# Fitting an antibody to the helical face of a DUF1311 protein

How does an antibody grip a surface that is partly greasy and partly charged? That was the problem posed by a DUF1311 domain-containing protein from Alphaproteobacteria. Its largely helical site mixed glycines and hydrophobic side chains with aspartates, asparagines and a lysine. Covering nonpolar surface releases water, but burying a polar group is costly unless it finds a partner.

The target sequence: MKRLAFLIAAMLATVTVAHAQQIPRYDAAAYCRQISDTGGGSAVVYNGCMDMEQNAYNKRKPQWPSLPAKTRAYCDSLARMGGGGSYTVLDGCIDMEIGAVGSTPALALEWQGTYL

The starting Fv: VH: QVQLTESGPGLVAPSQSLSITCTVSGFSPTSHSDHWVRQPPGKGLEWLVVILSDDSTSYNSALKSRLSISKDNSKSQVFLKMNSLQTDDTAMYYCARGPNMEYWGQGTTLTVSS VL: DIELTQSPATLSVTPGDSVSLSCRASQSVLGFLHWYQQKSHESPRLLIKYAKYLMSGIPSRFSGSGSGTDFTLSINSVETEDFGMYFCQQASSDSLTFGGGTKLEIK

The predicted pose of the binder on its target:
Amino acid sequence: MKRLAFLIAAMLATVTVAHAQQIPRYDAAAYCRQISDTGGGSAVVYNGCMDMEQNAYNKRKPQWPSLPAKTRAYCDSLARMGGGGSYTVLDGCIDMEIGAVGSTPALALEWQGTYL
Amino acid sequence: QVQLTESGPGLVAPSQSLSITCTVSGFSPTSHSDHWVRQPPGKGLEWLVVILSDDSTSYNSALKSRLSISKDNSKSQVFLKMNSLQTDDTAMYYCARGPNMEYWGQGTTLTVSS
Amino acid sequence: DIELTQSPATLSVTPGDSVSLSCRASQSVLGFLHWYQQKSHESPRLLIKYAKYLMSGIPSRFSGSGSGTDFTLSINSVETEDFGMYFCQQASSDSLTFGGGTKLEIK
């Protein structure tokens, strides 16, 4: 009993650490479809949104493992509030959390507020 | 290196139509969204139209009735047509590629004069 | 259409000065705001996409900030090669628009 519970806990901790070291996978296409649908299904807006998502992803993918765990959890939660998740929202949240030149939480909510 | 080259008639009389061609050469690392932008002498930039990789289009709302865009992917060419030219259509005409207009041609001058 | 108002219209500076150029939108464009430089007799050049992403090959003295309606292009320690026109452009709708431009000139 105790050895089995310890092995299960150790395996769960290992899996959690491995997943936390990879940038979350978002459905950026679903997010960008929602943004473009606000403007009547604009292909121009959709393609611009997807390009912006790609740029944010490319910026944060290599940095993700080195971020504090509470920053990763908080910004991932905020990025998902708009539905499929957004790397642009993730990027703005991380900027704010590390204090460099990031967006404020209000700016991150503004991105999601277009849907809400 | 992506290179865009515009070619057009240079001088056109009022009320006639403009037809200009953008020829794209080289490898493009961005999407093949292609734009037309004009700049009257000494003035700012005015976006005209885009054609996306799926052939969908979007037009400057003030000029939509006079503009059309098309492309020939086999020749790597994008075409702008503009009807009912007036003297205030005199400008440099640029083509640009990418969702953010990452690549620009050198431009071609159109003068609309009698 | 979304109007972009750039201010000031002309900014006269000495090389080494730090400057900020403003772009204000008539309605929210979210982060779909780009900055272009155009030097005399040249085609426009994309500097910054999506308000803050510096293009490859653009000097790090350039930076962008803002979202929604208020955007800023900053140049830390202007160099002689930086003089020219600067345009903002929005892509938040089916009809893209440019701002009127800011001329950055030597004092």
């Amino acid at each position: 009993m105790k050895r089995l519970a310890f092995l299960i806990a150790a395996m769960l901790a290992t899996v959690t650490v491995a997943h936390a070291q990879q940038i979350p996978r978002y459905d950026a296409a679903a997010y960008c479809r929602q943004i473009s649908d606000t403007g009547g299904g604009s292909a121009v807006v959709y393609n611009g949104c997807m390009d912006m998502e790609q740029n944010a992803y490319n910026k944060r993918k290599p940095q993700w493992p080195s971020l504090p765990a509470k920053t990763r959890a908080y910004c991932d939660s905020l990025a998902r509030m708009g539905g499929g998740g957004s790397y642009t929202v993730l990027d703005g949240c991380i900027d704010m959390e590390i204090g460099a030149v990031g967006s404020t939480p209000a700016l991150a909510l503004e991105w999601q507020g277009t849907y809400l | 290196q992506v290179q865009l080259t515009e070619s057009g008639p240079g001088l056109v009389a009022p009320s006639q139509s403009l037809s200009i061609t953008c020829t794209v050469s080289g490898f493009s690392p961005t999407s093949h969204s292609d734009h037309w932008v004009r700049q009257p002498p000494g003035k700012g930039l005015e976006w005209l139209v885009v054609i996306l990789s799926d052939d969908s289009t979007s037009y400057n709302s003030a000029l939509k009735s006079r503009l059309s865009i098309s492309k020939d992917n086999s020749k790597s060419q994008v075409f702008l047509k503009m009807n009912s030219l007036q003297t205030d259509d005199t400008a440099m005409y640029y083509c640009a590629r990418g969702p953010n207009m990452e690549y620009w041609g050198q431009g071609t001058t159109l003068t609309v004069s009698s | 259409d979304i109007e972009l108002t750039q201010s000031p219209a002309t900014l006269s500076v000495t090389p080494g000065d730090s400057v900020s150029l403003s772009c204000r939108a008539s309605q929210s464009v979210l982060g779909f705001l780009h900055w272009y430089q155009q030097k005399s007799h040249e085609s426009p050049r994309l500097l910054i996409k999506y308000a803050k992403y510096l293009m490859s090959g653009i000097p790090s003295r350039f930076s962008g900030s803002g979202s929604g309606t208020d955007f800023t292009l900053s140049i830390n320690s202007v160099e002689t090669e930086d003089f020219g026109m600067y345009f903002c452009q929005q892509a938040s709708s089916d009809s893209l628009t440019f701002g009127g431009g800011t001329k950055l000139e030597i004092k």

Residues are numbered sequentially along each chain, and antibody residues are marked VH or VL. All structures and changes in binding described here were calculated, and none was measured.

At the outset, VL F32 and Y50 covered the target helix around G48 and M52, while VL K49, VL Y50 and VH N100 converged on target D51. Each new design was built on the best so far, the working design, and compared with it.

## VH N100S

VH N100S raised predicted affinity greatly and gave the new working design. In CDR-H3, the asparagine had hydrogen-bonded to target D51, which the shorter serine only grazed. Meanwhile, VH S33 gained a hydrogen bond to target N47. D51 had other partners, so relieving the crowding around it may have been worth more than the lost bond.

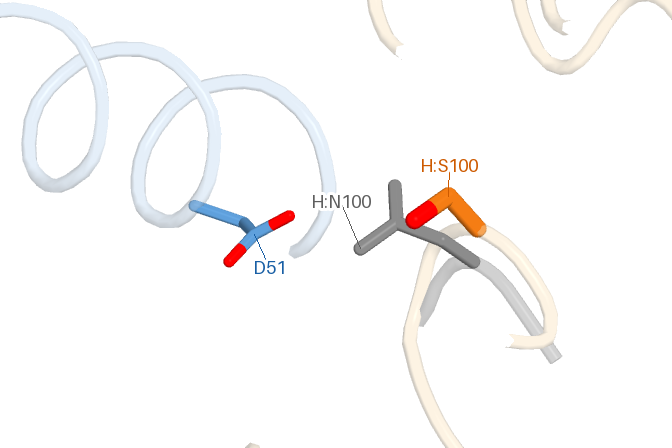
VH N100S beside target D51, with the old side chain gray, the new one orange and target residues blue. These views use one predicted model apiece and draw its polar contacts as dashes; only those that persist from model to model count as bonds in the text.

## VL S93M and L96Y

The calculation strongly disfavored VL S93M with L96Y. Both original CDR-L3 residues had brushed target V44, and the serine also lay near target S42 and V45. With the larger side chains, no reliable binding arrangement emerged. Space may have been limited, though either substitution could have been responsible.

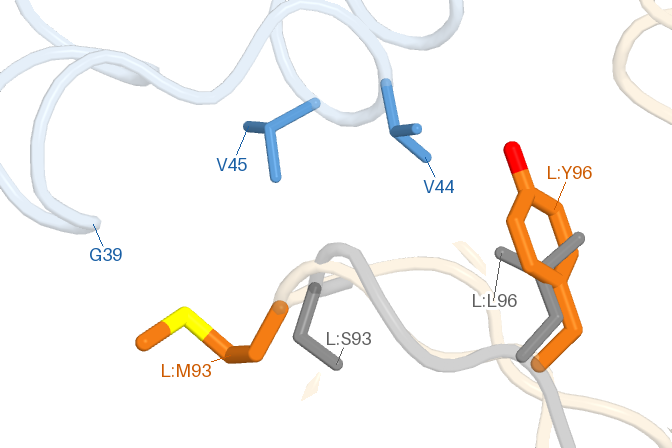
VL S93M and L96Y with target G39, V44 and V45.

## VH P99Y and VL Y53M

Predicted affinity decreased with VH P99Y and VL Y53M. The new VH tyrosine kept proline's contact with target D51 and hydrogen-bonded to target N47, while VH S33 lost its bond there. In CDR-L2, methionine touched target N55, giving up the old tyrosine's contact with target K59 and hydrogen bond to target D91. VL K52 also lost its salt bridges to target D91 and D95, so those polar losses may have outweighed the gains.

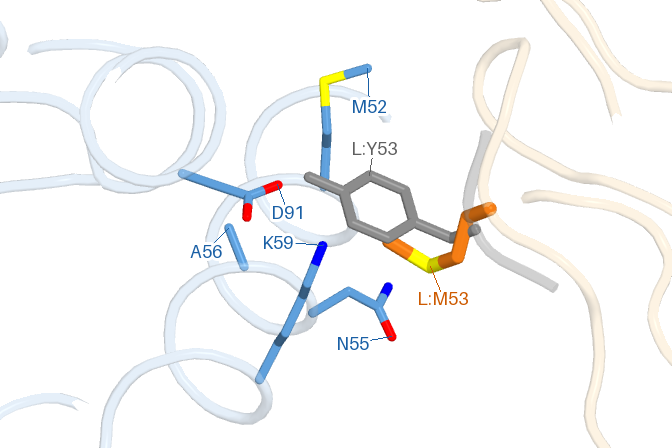
VL Y53M with target M52, N55, A56, K59 and D91.

## VH S33A and VL A91V

The design carrying VH S33A and VL A91V scored far below the working design. Alanine lacked the hydroxyl that had bonded to target N47, and valine did not improve on the old VL alanine's faint contact with target V45. Neither new residue engaged the target consistently, and their separate costs remained unknown.

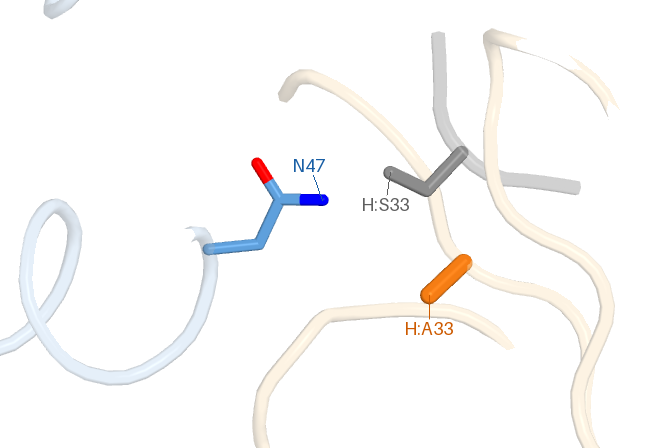
VH S33A near target N47.

## VH S56R

VH S56R was expected to reduce affinity. This CDR-H2 serine had only skimmed target A43, whereas arginine lay against it. An alanine offers nothing to a positive charge, so the extra contact perhaps failed to pay for restraining a long, well-solvated side chain.

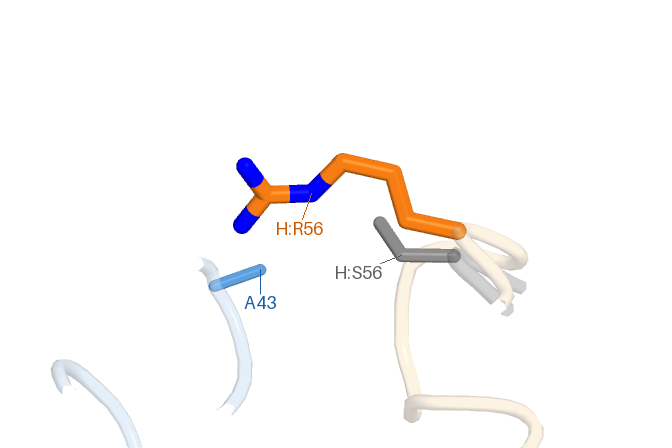
VH S56R beside target A43.

## VL G31L and S92F

Together, VL G31L and S92F increased predicted affinity, and both entered the working design. In CDR-L1, leucine rested against target M52, which glycine had scarcely reached. In CDR-L3, phenylalanine turned a glancing contact with target V45 into coverage of T38, G39 and V45. VL L30 also met target I35, although VL Y53 left target K59. Burial of nonpolar surface plausibly explained the gain, but the credit belonged to the pair.

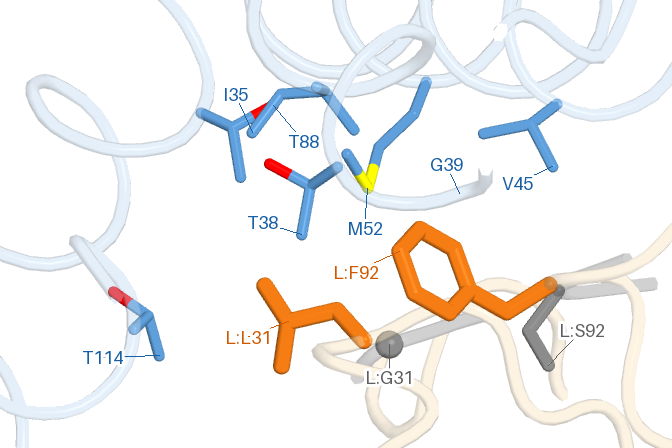
VL S92F and G31L with target I35, T38, G39, V45, M52, T88 and T114.

## VL F92H

VL F92H scored below the working design. Histidine held on to target V45 but lost T38 and G39, and new contacts from VL L30 to target T114 and VL L31 to target W111 did not compensate. This single substitution suggested that the larger, less polar phenyl ring was contributing in its own right.

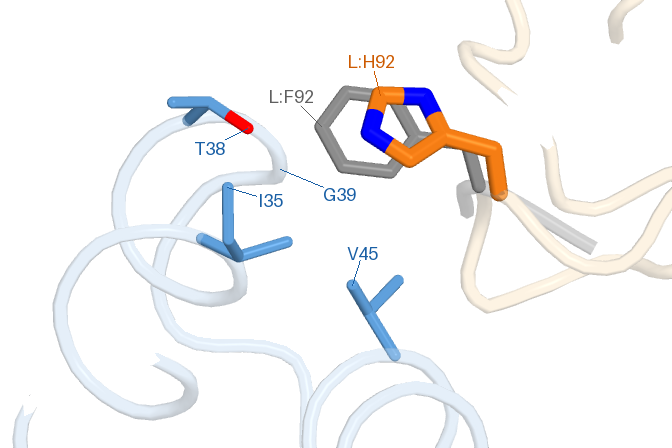
VL F92H with target I35, T38, G39 and V45.

## VH S33R and VL D94N

Combining VH S33R with VL D94N sharply lowered predicted affinity. The serine had hydrogen-bonded to target N47, and the aspartate to target S42. The new complex was too uncertain to assign contacts. Arginine added bulk and asparagine removed a negative charge, and either change could have unsettled the interface.

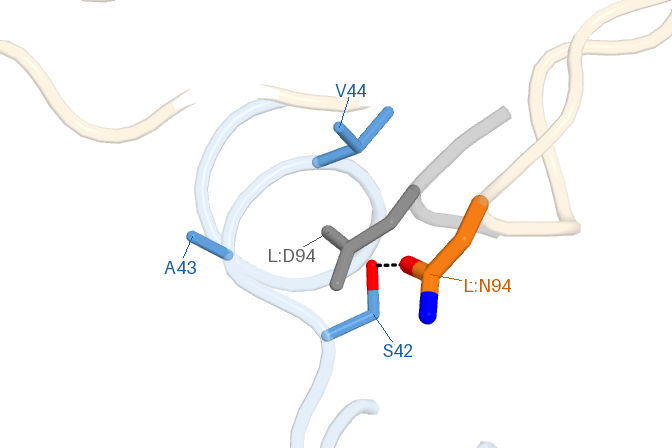
VL D94N with target S42, A43 and V44.

## VL L30F

VL L30F left predicted affinity essentially unchanged, so leucine stayed. Phenylalanine touched target T38 in place of I35, and VL Y53 lost some packing against target D91. The larger residue seemed merely to trade one modest contact for another.

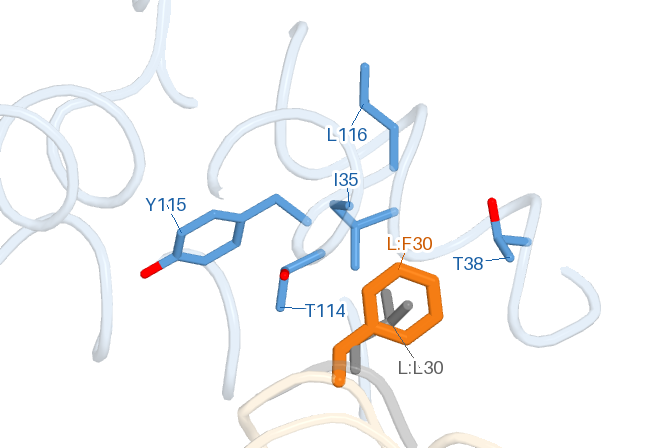
VL L30F with target I35, T38, T114, Y115 and L116.

## VL Y50M

VL Y50M was heavily disfavored by the calculation, which found no dependable complex. This CDR-L2 tyrosine had lain across target G48, D51 and M52, hydrogen-bonding to both the G48 backbone and D51. Methionine offered neither a flat ring nor a hydroxyl, so hydrophobicity alone appeared insufficient here.

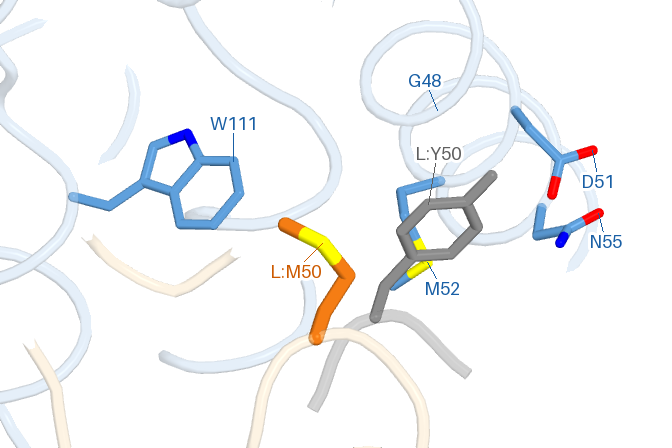
VL Y50M with target G48, D51, M52, N55 and W111.

## VH P99R

Predicted affinity fell with VH P99R. Proline had simply touched target D51, whereas arginine formed a salt bridge with it and also reached target N47. VL K49 gained a bridge to D51 but lost its hydrogen bond to target N55. The bond from VH S33 to target N47 disappeared, as did VL Y53's packing against target D91. Two positive charges sharing one aspartate may not have repaid the cost of shedding their water.

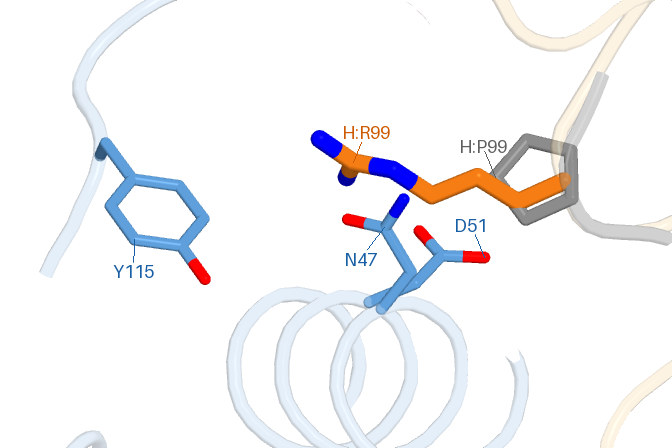
VH P99R with target N47, D51 and Y115, the old binder laid onto the new pose.

## VH P99I

VH P99I was expected to enhance affinity and was carried into the working design. Isoleucine extended proline's contact with target D51 to include N47. The surrounding changes matched those seen with arginine, including the VL K49 salt bridge and both lost hydrogen bonds, so they could not explain the opposite outcomes. More likely, a compact nonpolar side chain filled this space without burying another charge.

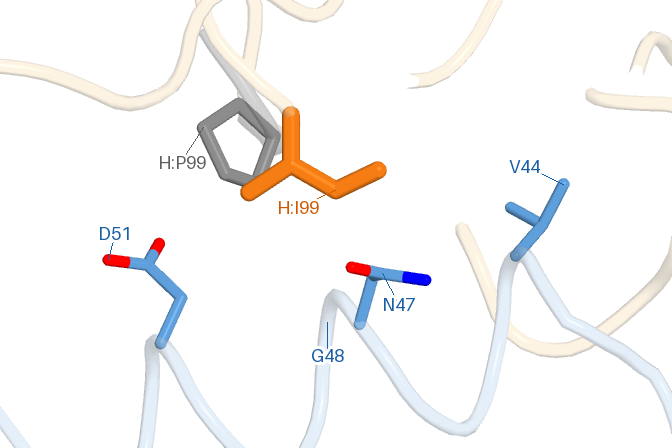
VH P99I with target V44, N47, G48 and D51.

## VH L52R

With VH L52R, predicted affinity dropped steeply. The CDR-H2 leucine had rested on target A43, and its replacement left the antibody without a well-defined placement. A long, charged side chain was probably a poor match for this small nonpolar patch.

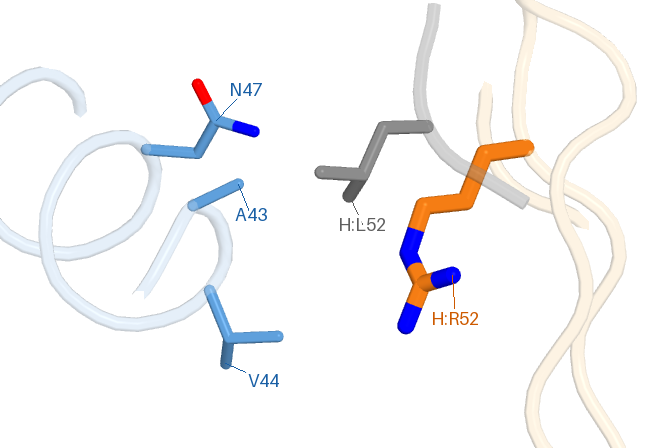
VH L52R with target A43, V44 and N47.

## VL L31F and F32N

The pairing of VL L31F and F32N scored far below the working design. VL F32 had spanned target I35, G48, C49 and M52, but asparagine made no lasting contact. The new ring at VL 31 met target Y115 instead of M52. VL L30 lost target I35 and VL Y50 lost target D51, despite new contacts from VH I99 to target G48 and VL Y53 to target M52. Uncovering the hydrophobic center was a plausible cause.

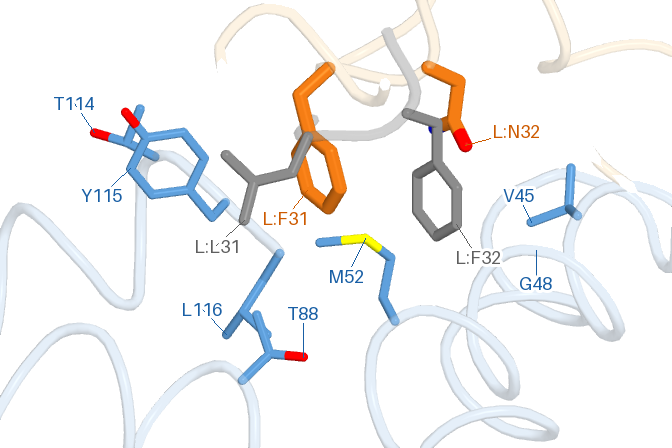
VL L31F and F32N with target V45, G48, M52, T88, T114, Y115 and L116.

## VH S100L and VL F32N

VH S100L with VL F32N was expected to reduce affinity severely, and no credible bound geometry emerged. The ring covering target I35, G48, C49 and M52 was again removed, while leucine added nonpolar bulk where serine had grazed target D51. Leucine's own effect could not be separated out.

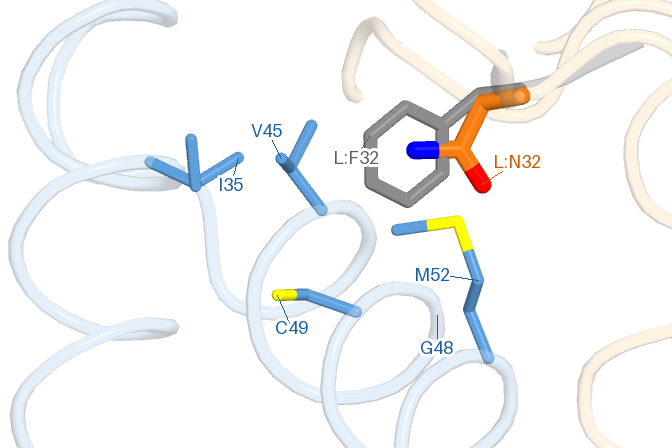
VL F32N with target I35, V45, G48, C49 and M52, the variant laid onto the earlier design's pose.

## VH L52G and VL F32I

A large decrease in predicted affinity followed VH L52G and VL F32I, and the docking became uncertain. Glycine removed the side chain that had met target A43. Isoleucine kept VL 32 hydrophobic, but may have been the wrong shape to lie over target G48 and its neighbors. Either loss might have sufficed.

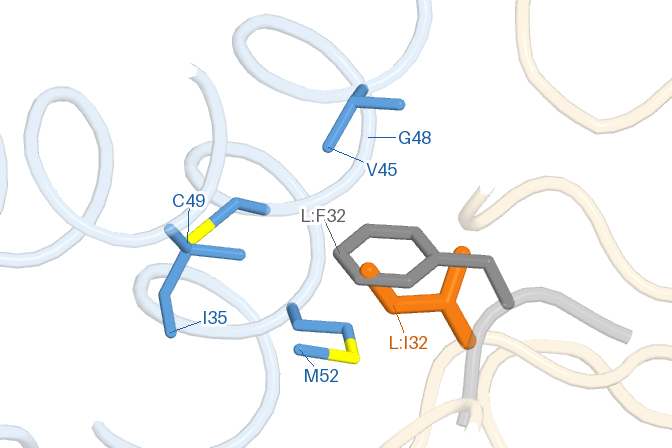
VL F32I with target I35, V45, G48, C49 and M52.

## VL Y50R and Y53F

The calculation weighed strongly against VL Y50R with Y53F, yielding no trustworthy interface. Arginine replaced the ring and hydroxyl that had engaged target G48, D51 and M52. Phenylalanine preserved the ring that had touched target N55 and A56, but could not hydrogen-bond to target D91. A positive charge near D51 apparently could not make up for these losses.

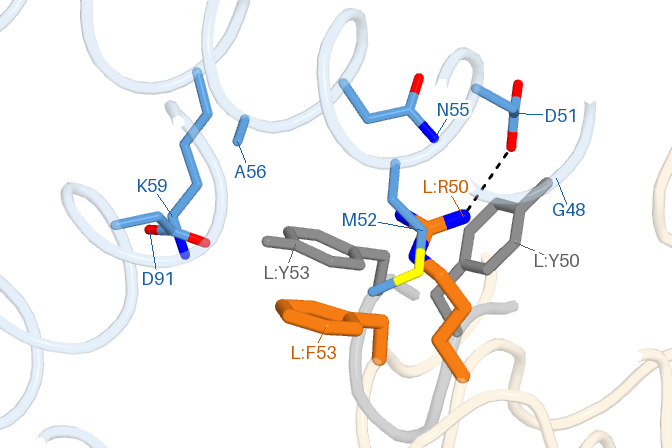
VL Y50R and Y53F with target G48, D51, M52, N55, A56, K59 and D91.

## VL K49N and F92V

VL K49N with F92V greatly decreased predicted affinity and left the binding mode unresolved. The framework lysine had formed a salt bridge with target D51, which neutral asparagine could not do. Valine was probably too short to cover target T38, G39 and V45 as phenylalanine had. The two effects were not separated.

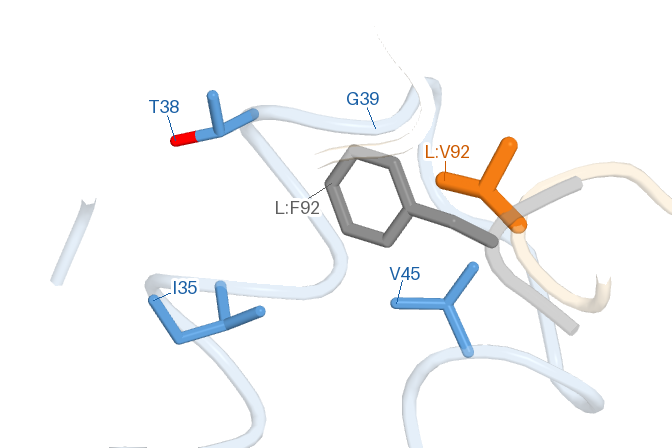
VL F92V with target I35, T38, G39 and V45.

## What this target asked of a binder

The best design combined VH N100S and P99I with VL G31L and S92F. It scored far above the starting antibody, with a confidently modelled interface.

Its sequence: VH: QVQLTESGPGLVAPSQSLSITCTVSGFSPTSHSDHWVRQPPGKGLEWLVVILSDDSTSYNSALKSRLSISKDNSKSQVFLKMNSLQTDDTAMYYCARGISMEYWGQGTTLTVSS VL: DIELTQSPATLSVTPGDSVSLSCRASQSVLLFLHWYQQKSHESPRLLIKYAKYLMSGIPSRFSGSGSGTDFTLSINSVETEDFGMYFCQQAFSDSLTFGGGTKLEIK

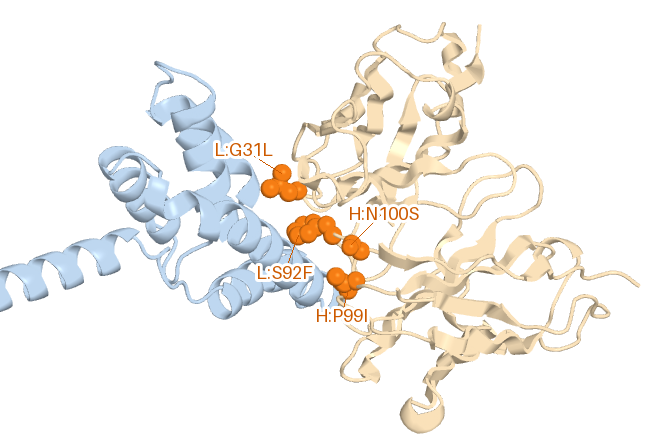
The final complex, with the target pale blue, the antibody pale orange and side chains that differ from the start as orange spheres.

The predictions favored broad nonpolar coverage by the light chain: VL F32 over target I35, G48, C49 and M52, VL L31 beside M52, and VL F92 over T38, G39 and V45. VL 30 accepted leucine or phenylalanine. VL Y50 supplied both a ring and hydrogen bonding at target G48 and D51, while VH L52 covered target A43.

Around target D51, the calculations preferred a small serine at VH 100 and a nonpolar isoleucine at VH 99, with VL K49 providing the countercharge. The favored design also kept VL K52 and Y53 facing the acidic patch at target D91 and D95, and VL D94 bonded to target S42. The case for retaining VL F32, K49, Y53 and D94 rested on contacts and paired substitutions, and VL K52 was never varied.

The predictions argued against arginine at VH 52, 56 or 99, against enlarging VL 93 and 96 together, and against giving up the aromatic residues at VL 32, 50 and 92. They favored side chains that suited the local shape and polarity, even over ones that offered an extra hydrogen bond or salt bridge.